The target was the type II toxin-antitoxin system HicB family antitoxin from the Terrabacteria group.

Target sequence: MNDVRYAMLIQWSDEDQAYIVRLPDWERADRVLGPVTHGDTYEEALQHGLEALDALIASARKHQETLPEPQVFATA

Starting antibody Fv, with its heavy chain (HC) and light chain (LC) each numbered sequentially: VH: QVQLQESGPGLVKPSETLSLTCAVSGYKYLSLYWFGWIRQPPGKGLEWIGSINYDGTTYYNPSLKSRVTISVDTSKNQFSLKLSSVTAADTAVYYCAGLSGFLQALPNWGQGTLVTVSS VL: QSVLTQPPSVSAAPGQKVTISCSGSSSNIGGYFVSWYQQLPGTAPKLLIYDIDKRPSGIPDRFSGSKSGTSATLGITGLQTGDEADYYCGTVDSNGRYVFGGGTKLEIK

Predicted complex (target, then binder):
Amino acid sequence: MNDVRYAMLIQWSDEDQAYIVRLPDWERADRVLGPVTHGDTYEEALQHGLEALDALIASARKHQETLPEPQVFATA
Amino acid sequence: QVQLQESGPGLVKPSETLSLTCAVSGYKYLSLYWFGWIRQPPGKGLEWIGSINYDGTTYYNPSLKSRVTISVDTSKNQFSLKLSSVTAADTAVYYCAGLSGFLQALPNWGQGTLVTVSS
Amino acid sequence: QSVLTQPPSVSAAPGQKVTISCSGSSSNIGGYFVSWYQQLPGTAPKLLIYDIDKRPSGIPDRFSGSKSGTSATLGITGLQTGDEADYYCGTVDSNGRYVFGGGTKLEIK
């Protein structure tokens, strides 16, 4: 159950007083248009981000769409 | 519970600037949303004008891009449209709407305001 | 010449079924979520279908959506006179811009 290796970005927002979650690989593929969820703590933000990712993957598979390619960490 | 309300002059003279404001309430976590302007000439279809997110990033319809500015005032939870050099072809009902970037859809719309361009 | 093409009108009797098509390309419908909007006479559009085939709360299950390749379809069964409206498809395109279809007027005879 780890065939996907997508990035997740969790950043604090002073305006929302919460951590905001982005999925960069899905943004690059134009499958989302910015932040997908939030959390009051890092743990909550991560959990909500994983739920959003699961929903996106499920929708893409249900509709037989190609999943975005993950951009994995690399060093020079 | 989410509400969007357009406001601004209903009559604009040719060559002047159309200026509208959208007041937004009831949204939780505004950073999750884009806010868009859509217009509809009488008897015609919907035309997306542009969208802005809470950090000020914008996308514009290429056919209007040279004349359009969309801005956000986060202290007032307001979004603004300015359309310069208007003609009679810009007569339309103008809507503001919330765009969910996650759903890629417009779940919430204002009621719309008619703007007439006439001498 | 709309990027998304819909028939200008469809008609049917109460109780019947209609489908409304929305044709696009790989740069919009083919790669992105499709939504449908209902615009009753004199009112703002309302989201009817999102993510191709999902209904917001309050939308009855006689409204349905599907996508095949670069085309999307709205289905409406059990037609009621209150369904007489304009229907628009919409999607985000590969440039992050939103596009609407030209709209379809549904007439209930």

The structures and binding effects described here, however plausible, were computed and not measured.

The first round combined two mutations in CDR-H1, S to D at HC position 31 and L to I at HC position 32. Neither original residue had assignable contacts, because the starting design could not be placed reliably on the target. Predicted affinity diminished versus the start, which remained the working design. The variant's placement was also uncertain, so contacts could not explain the decline.

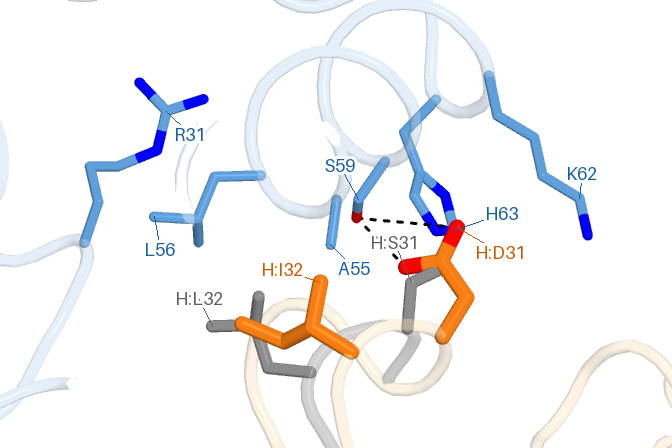
S to D at HC position 31 and L to I at HC position 32, with the old binder laid onto the new pose, old side chains in gray, new ones in orange, and target R31, A55, L56, S59, K62 and H63 in blue. In every panel, a dashed line is a polar contact in that particular model; some don't hold up in repeat predictions, and the text doesn't count them.

Round 2 tried G to Y at HC position 101, a CDR-H3 site with no established contacts. Within the binder, this change decreased the predicted affinity for the target and was dropped. No dependable binding mode emerged, leaving open whether the large ring was an obstacle.

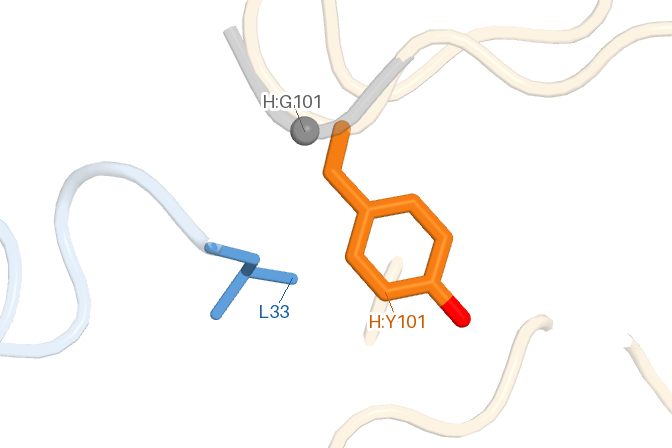
G to Y at HC position 101, beside target L33.

Round 3 changed the same unplaced glycine, with G to E at HC position 101. Here the mutation lowered modelled binding, and glycine stayed. Glutamate added both length and charge, but without a trustworthy complex neither could be singled out as the cause.

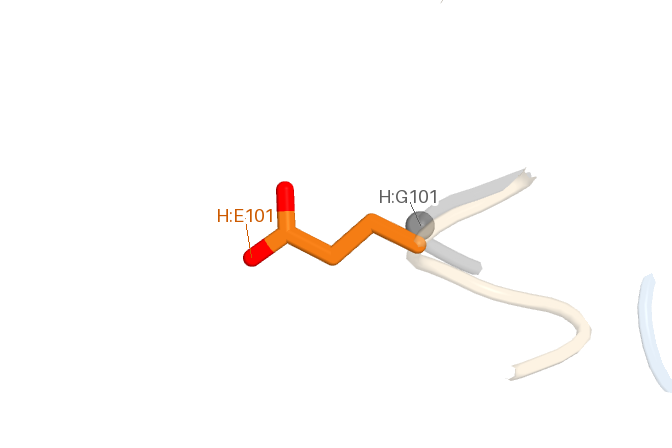
G to E at HC position 101, with the old binder laid onto the new pose and no target residue near enough to draw.

Round 4 made Y to S at HC position 29 in CDR-H1, where the tyrosine's partners were likewise unknown. Computed affinity diminished versus the working design, so the tyrosine was kept. The pose remained unresolved, and the loss of useful aromatic surface was only a possible explanation.

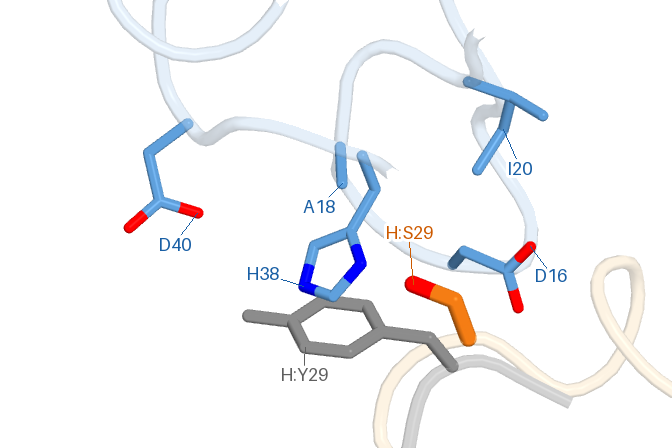
Y to S at HC position 29, with target D16, A18, I20, H38 and D40.

Round 5 tested G to A at HC position 101, still with no defined contacts for the glycine. The change increased the binder's predicted affinity and entered the working design. The complex could now be modelled with confidence: HC A101 formed a backbone-to-backbone hydrogen bond with target L33 and rested against target L33 and G34. Alanine restricts a backbone more than glycine does, so it may have steadied the loop while fitting a space too tight for tyrosine or glutamate.

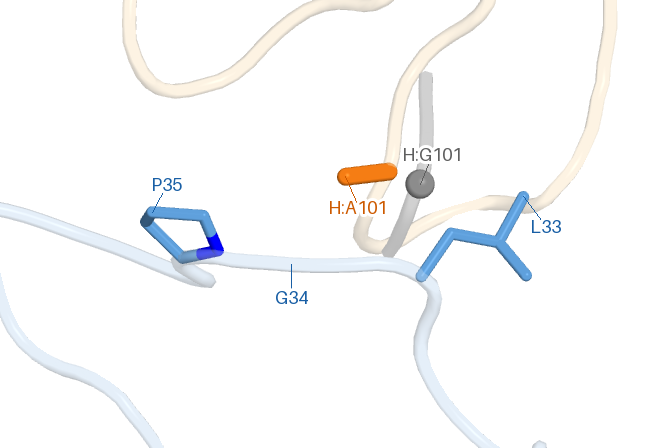
G to A at HC position 101, with target L33, G34 and P35.

Round 6 moved to CDR-L2 with D to N at LC position 51, where the aspartate hydrogen-bonded to target S59. Here the mutation kept predicted binding about steady, and the working design was left unchanged. Asparagine preserved the bond, while LC K54 now lay near the similarly charged target K62. A serine hydroxyl can pair with either an amide or a carboxylate, so this contact probably did not require a charge.

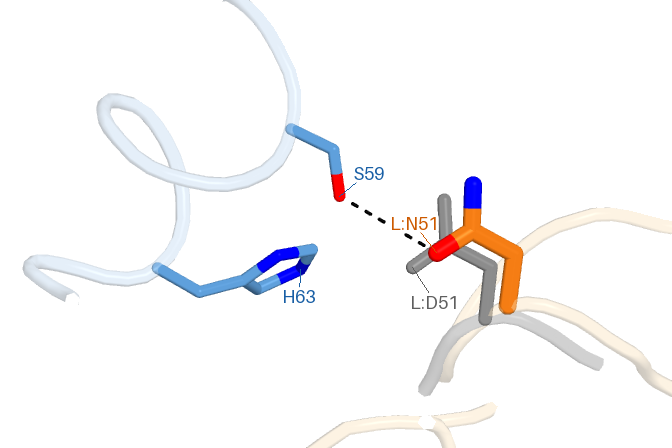
D to N at LC position 51, with target S59 and H63.

Round 7 introduced D to H at LC position 53. This CDR-L2 aspartate made a salt bridge with target K62 and a hydrogen bond to target H63, both in a helix. Predicted affinity diminished sharply versus the working design, and the mutation was discarded. The variant no longer had a reliable placement. Histidine is bulkier and mostly neutral, and it likely could not replace the carboxylate as a partner for the lysine.

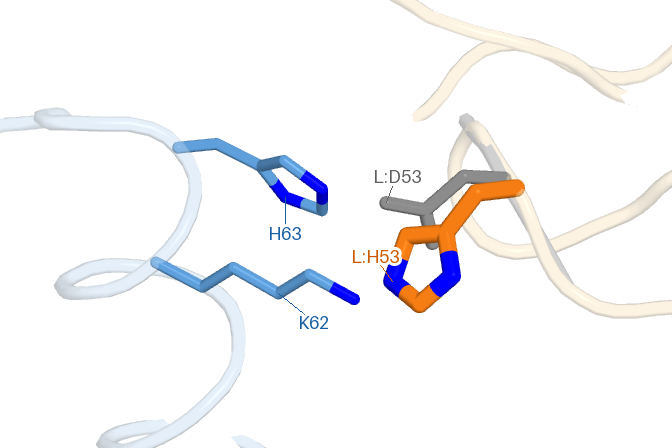
D to H at LC position 53, with the variant laid onto the earlier design's pose beside target K62 and H63.

Round 8 paired Q to L at HC position 104 in CDR-H3 with G to N at LC position 31 in CDR-L1. The glutamine hydrogen-bonded to the backbone of target R31 and leaned on target L33, while the glycine only grazed target R31. Together, the changes greatly increased the binder's predicted affinity, and both were carried forward.

HC L104 gave up the hydrogen bond but lay along target R31, V32 and L33. LC N31 gained a backbone hydrogen bond to target R31, and LC Y32 also came into contact with that arginine. Broader nonpolar packing and added LC support plausibly outweighed the lost bond, though neither mutation could be credited alone.

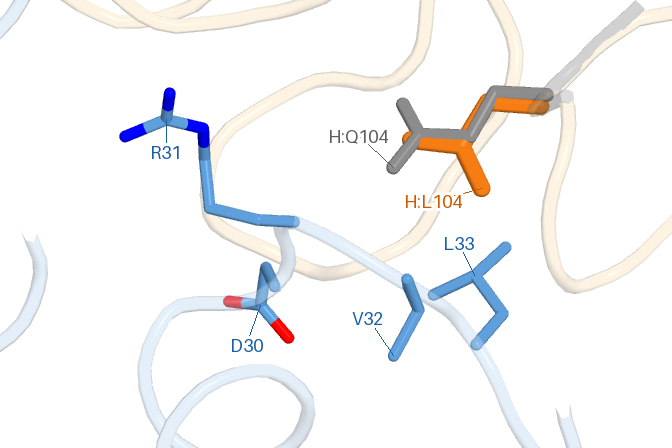
Q to L at HC position 104, with target D30, R31, V32 and L33.

Round 9 made A to I at HC position 101, where alanine held the backbone of target L33 and touched target L33 and G34. Here the mutation lowered modelled binding steeply, so alanine remained. The binder could no longer be positioned with confidence. As with tyrosine and glutamate, size was a likely problem: a branched side chain could have kept the two backbones apart.

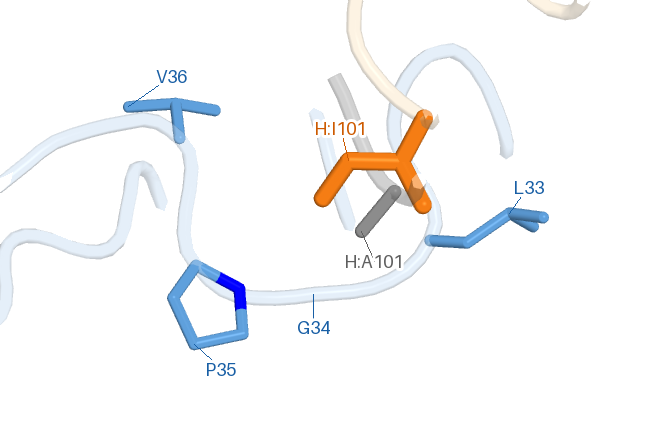
A to I at HC position 101, with target L33, G34, P35 and V36.

Round 10 combined A to S at HC position 101 with A to V at HC position 105. The former alanine sat against target L33 and G34, whereas the latter had no lasting contact. Predicted affinity was roughly retained, and neither mutation was adopted. HC S101 kept the backbone hydrogen bond and the contact with target G34 but no longer packed against target L33, and HC V105 found no steady partner. This fitted a preference for small residues at position 101, although the two effects might have offset each other.

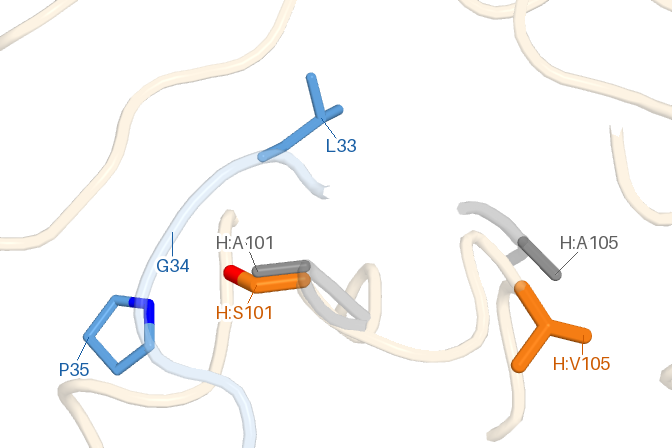
A to S at HC position 101 and A to V at HC position 105, with target L33, G34 and P35.

Round 11 joined L to M at HC position 104 with D to I at LC position 53. The leucine covered target R31, V32 and L33, and the aspartate bonded to target K62 and H63. Within the binder, the pair greatly decreased computed affinity and was set aside.

Methionine touched the same three residues as leucine, but isoleucine offered target K62 and H63 only packing. LC N31 and Y32 also lost their contacts with target R31. The missing polar bonds at LC position 53 were a likely cause, given round 7, but a contribution from methionine could not be excluded.

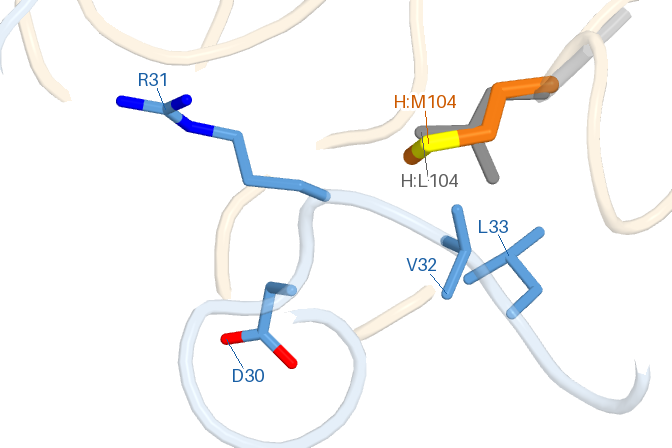
L to M at HC position 104, with target D30, R31, V32 and L33.

Round 12 tested D to N at LC position 53, again replacing the partner of target K62 and H63. Here the mutation lowered predicted binding by a wide margin, and aspartate stayed. Asparagine kept the hydrogen bond to target H63 but lost the salt bridge. Because the two side chains have nearly the same shape, this was the clearest sign that the negative charge mattered. The same substitution had been tolerated at LC position 51, where the partner was uncharged.

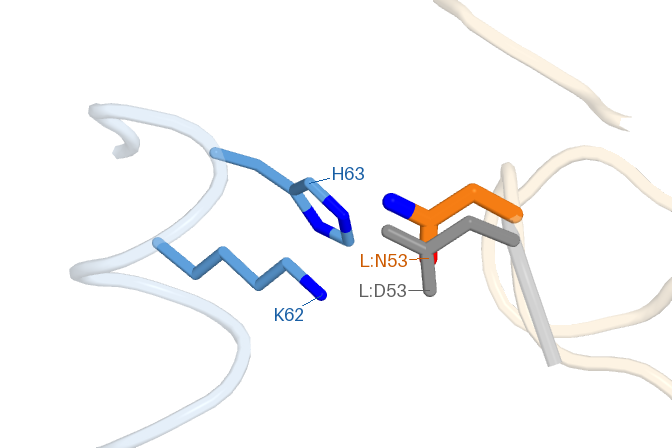
D to N at LC position 53, with target K62 and H63.

Round 13 made Y to H at HC position 54 in CDR-H2, where the tyrosine only brushed target E15. Predicted affinity improved over the working design, which took up the mutation. HC H54 formed a hydrogen bond to that glutamate. The smaller ring probably placed a donor where the carboxylate could reach it.

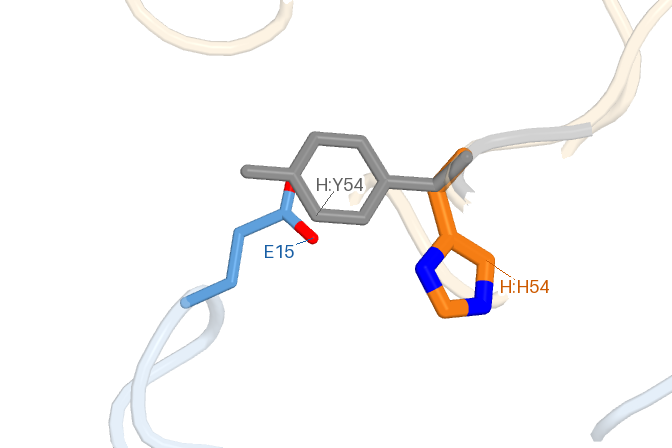
Y to H at HC position 54, beside target E15.

Round 14 tried V to F at LC position 92 in CDR-L3, where valine rested on target L33. The change decreased the binder's expected affinity and was not kept. Phenylalanine still touched target L33, but LC F33 lost its contact with target L56. The larger side chain may have disturbed nearby packing without gaining a new partner.

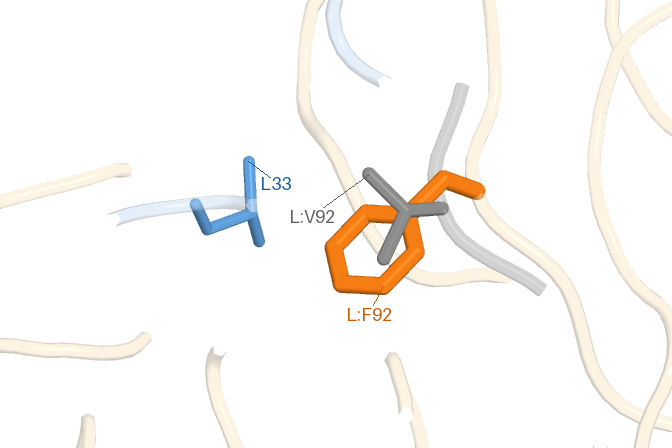
V to F at LC position 92, beside target L33.

Round 15 introduced G to K at LC position 96, a CDR-L3 glycine in marginal contact with target L33. Here the mutation raised predicted binding and joined the working design. LC K96 formed a salt bridge with target D30 and packed against target L33, a pairing suited to lysine's charged tip and nonpolar stem. These gains probably explained the improvement. The contact between LC F33 and target L56 disappeared here too, so its loss did not always mean a poorer design.

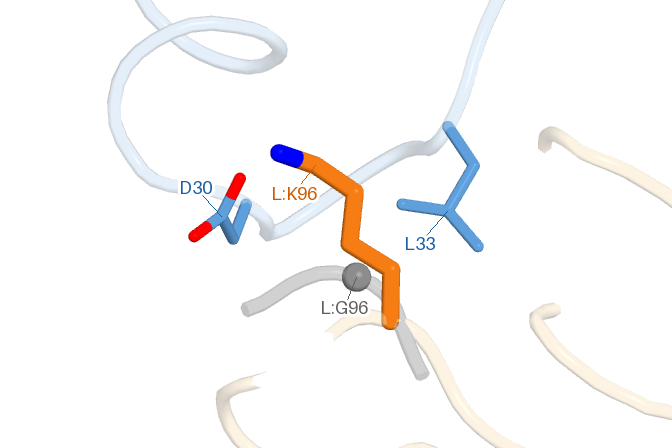
G to K at LC position 96, with target D30 and L33.

The design from round 15 was the best overall, with a confidently modelled interface and far better predicted binding than the start. Its HC carried Y to H at position 54, G to A at position 101 and Q to L at position 104. Its LC carried G to N at position 31 and G to K at position 96.

Final sequence: VH: QVQLQESGPGLVKPSETLSLTCAVSGYKYLSLYWFGWIRQPPGKGLEWIGSINHDGTTYYNPSLKSRVTISVDTSKNQFSLKLSSVTAADTAVYYCAGLSAFLLALPNWGQGTLVTVSS VL: QSVLTQPPSVSAAPGQKVTISCSGSSSNIGNYFVSWYQQLPGTAPKLLIYDIDKRPSGIPDRFSGSKSGTSATLGITGLQTGDEADYYCGTVDSNKRYVFGGGTKLEIK

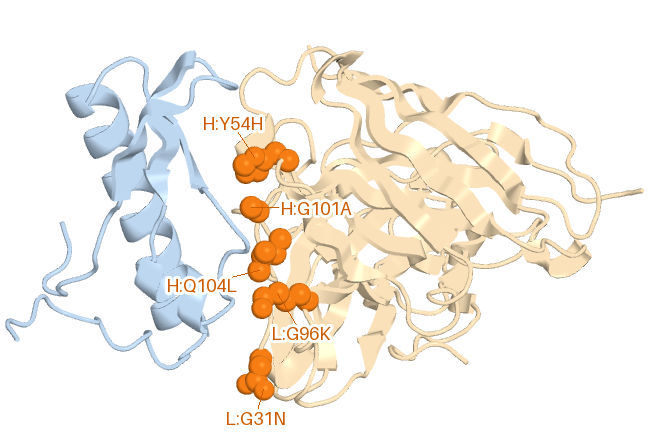
The whole final complex, with the target in pale blue, the binder in pale orange and the side chains that differ from the start as orange spheres.

The predictions favored a binder that closely surrounded the target loop around L33. That meant a small residue at HC position 101 for backbone pairing, with alanine the best supported, and packing from HC W34, HC L104 and LC V92. Lysine at LC position 96 added a positive charge opposite target D30. Along the target helix, HC F102 supplied an aromatic surface for A52 and L56, LC position 51 a hydrogen-bonding group for S59, and LC D53 a negative charge for K62 and a bond to H63. Nearby, framework residue LC K67 paired with target E65.

In CDR-H1, the final model placed HC Y29 against target D16, A18 and H38, HC S31 in hydrogen bonds with target D16, and HC L32 against target P35 and T37, which argued for keeping all three. Histidine was favored at HC position 54, although neither its bond to target E15 nor that of LC N31 to target R31 appeared among the final model's main contacts. The predictions disfavored large side chains at HC position 101, an aromatic ring at LC position 92, serine in place of HC Y29, and every tested removal of the negative charge at LC position 53.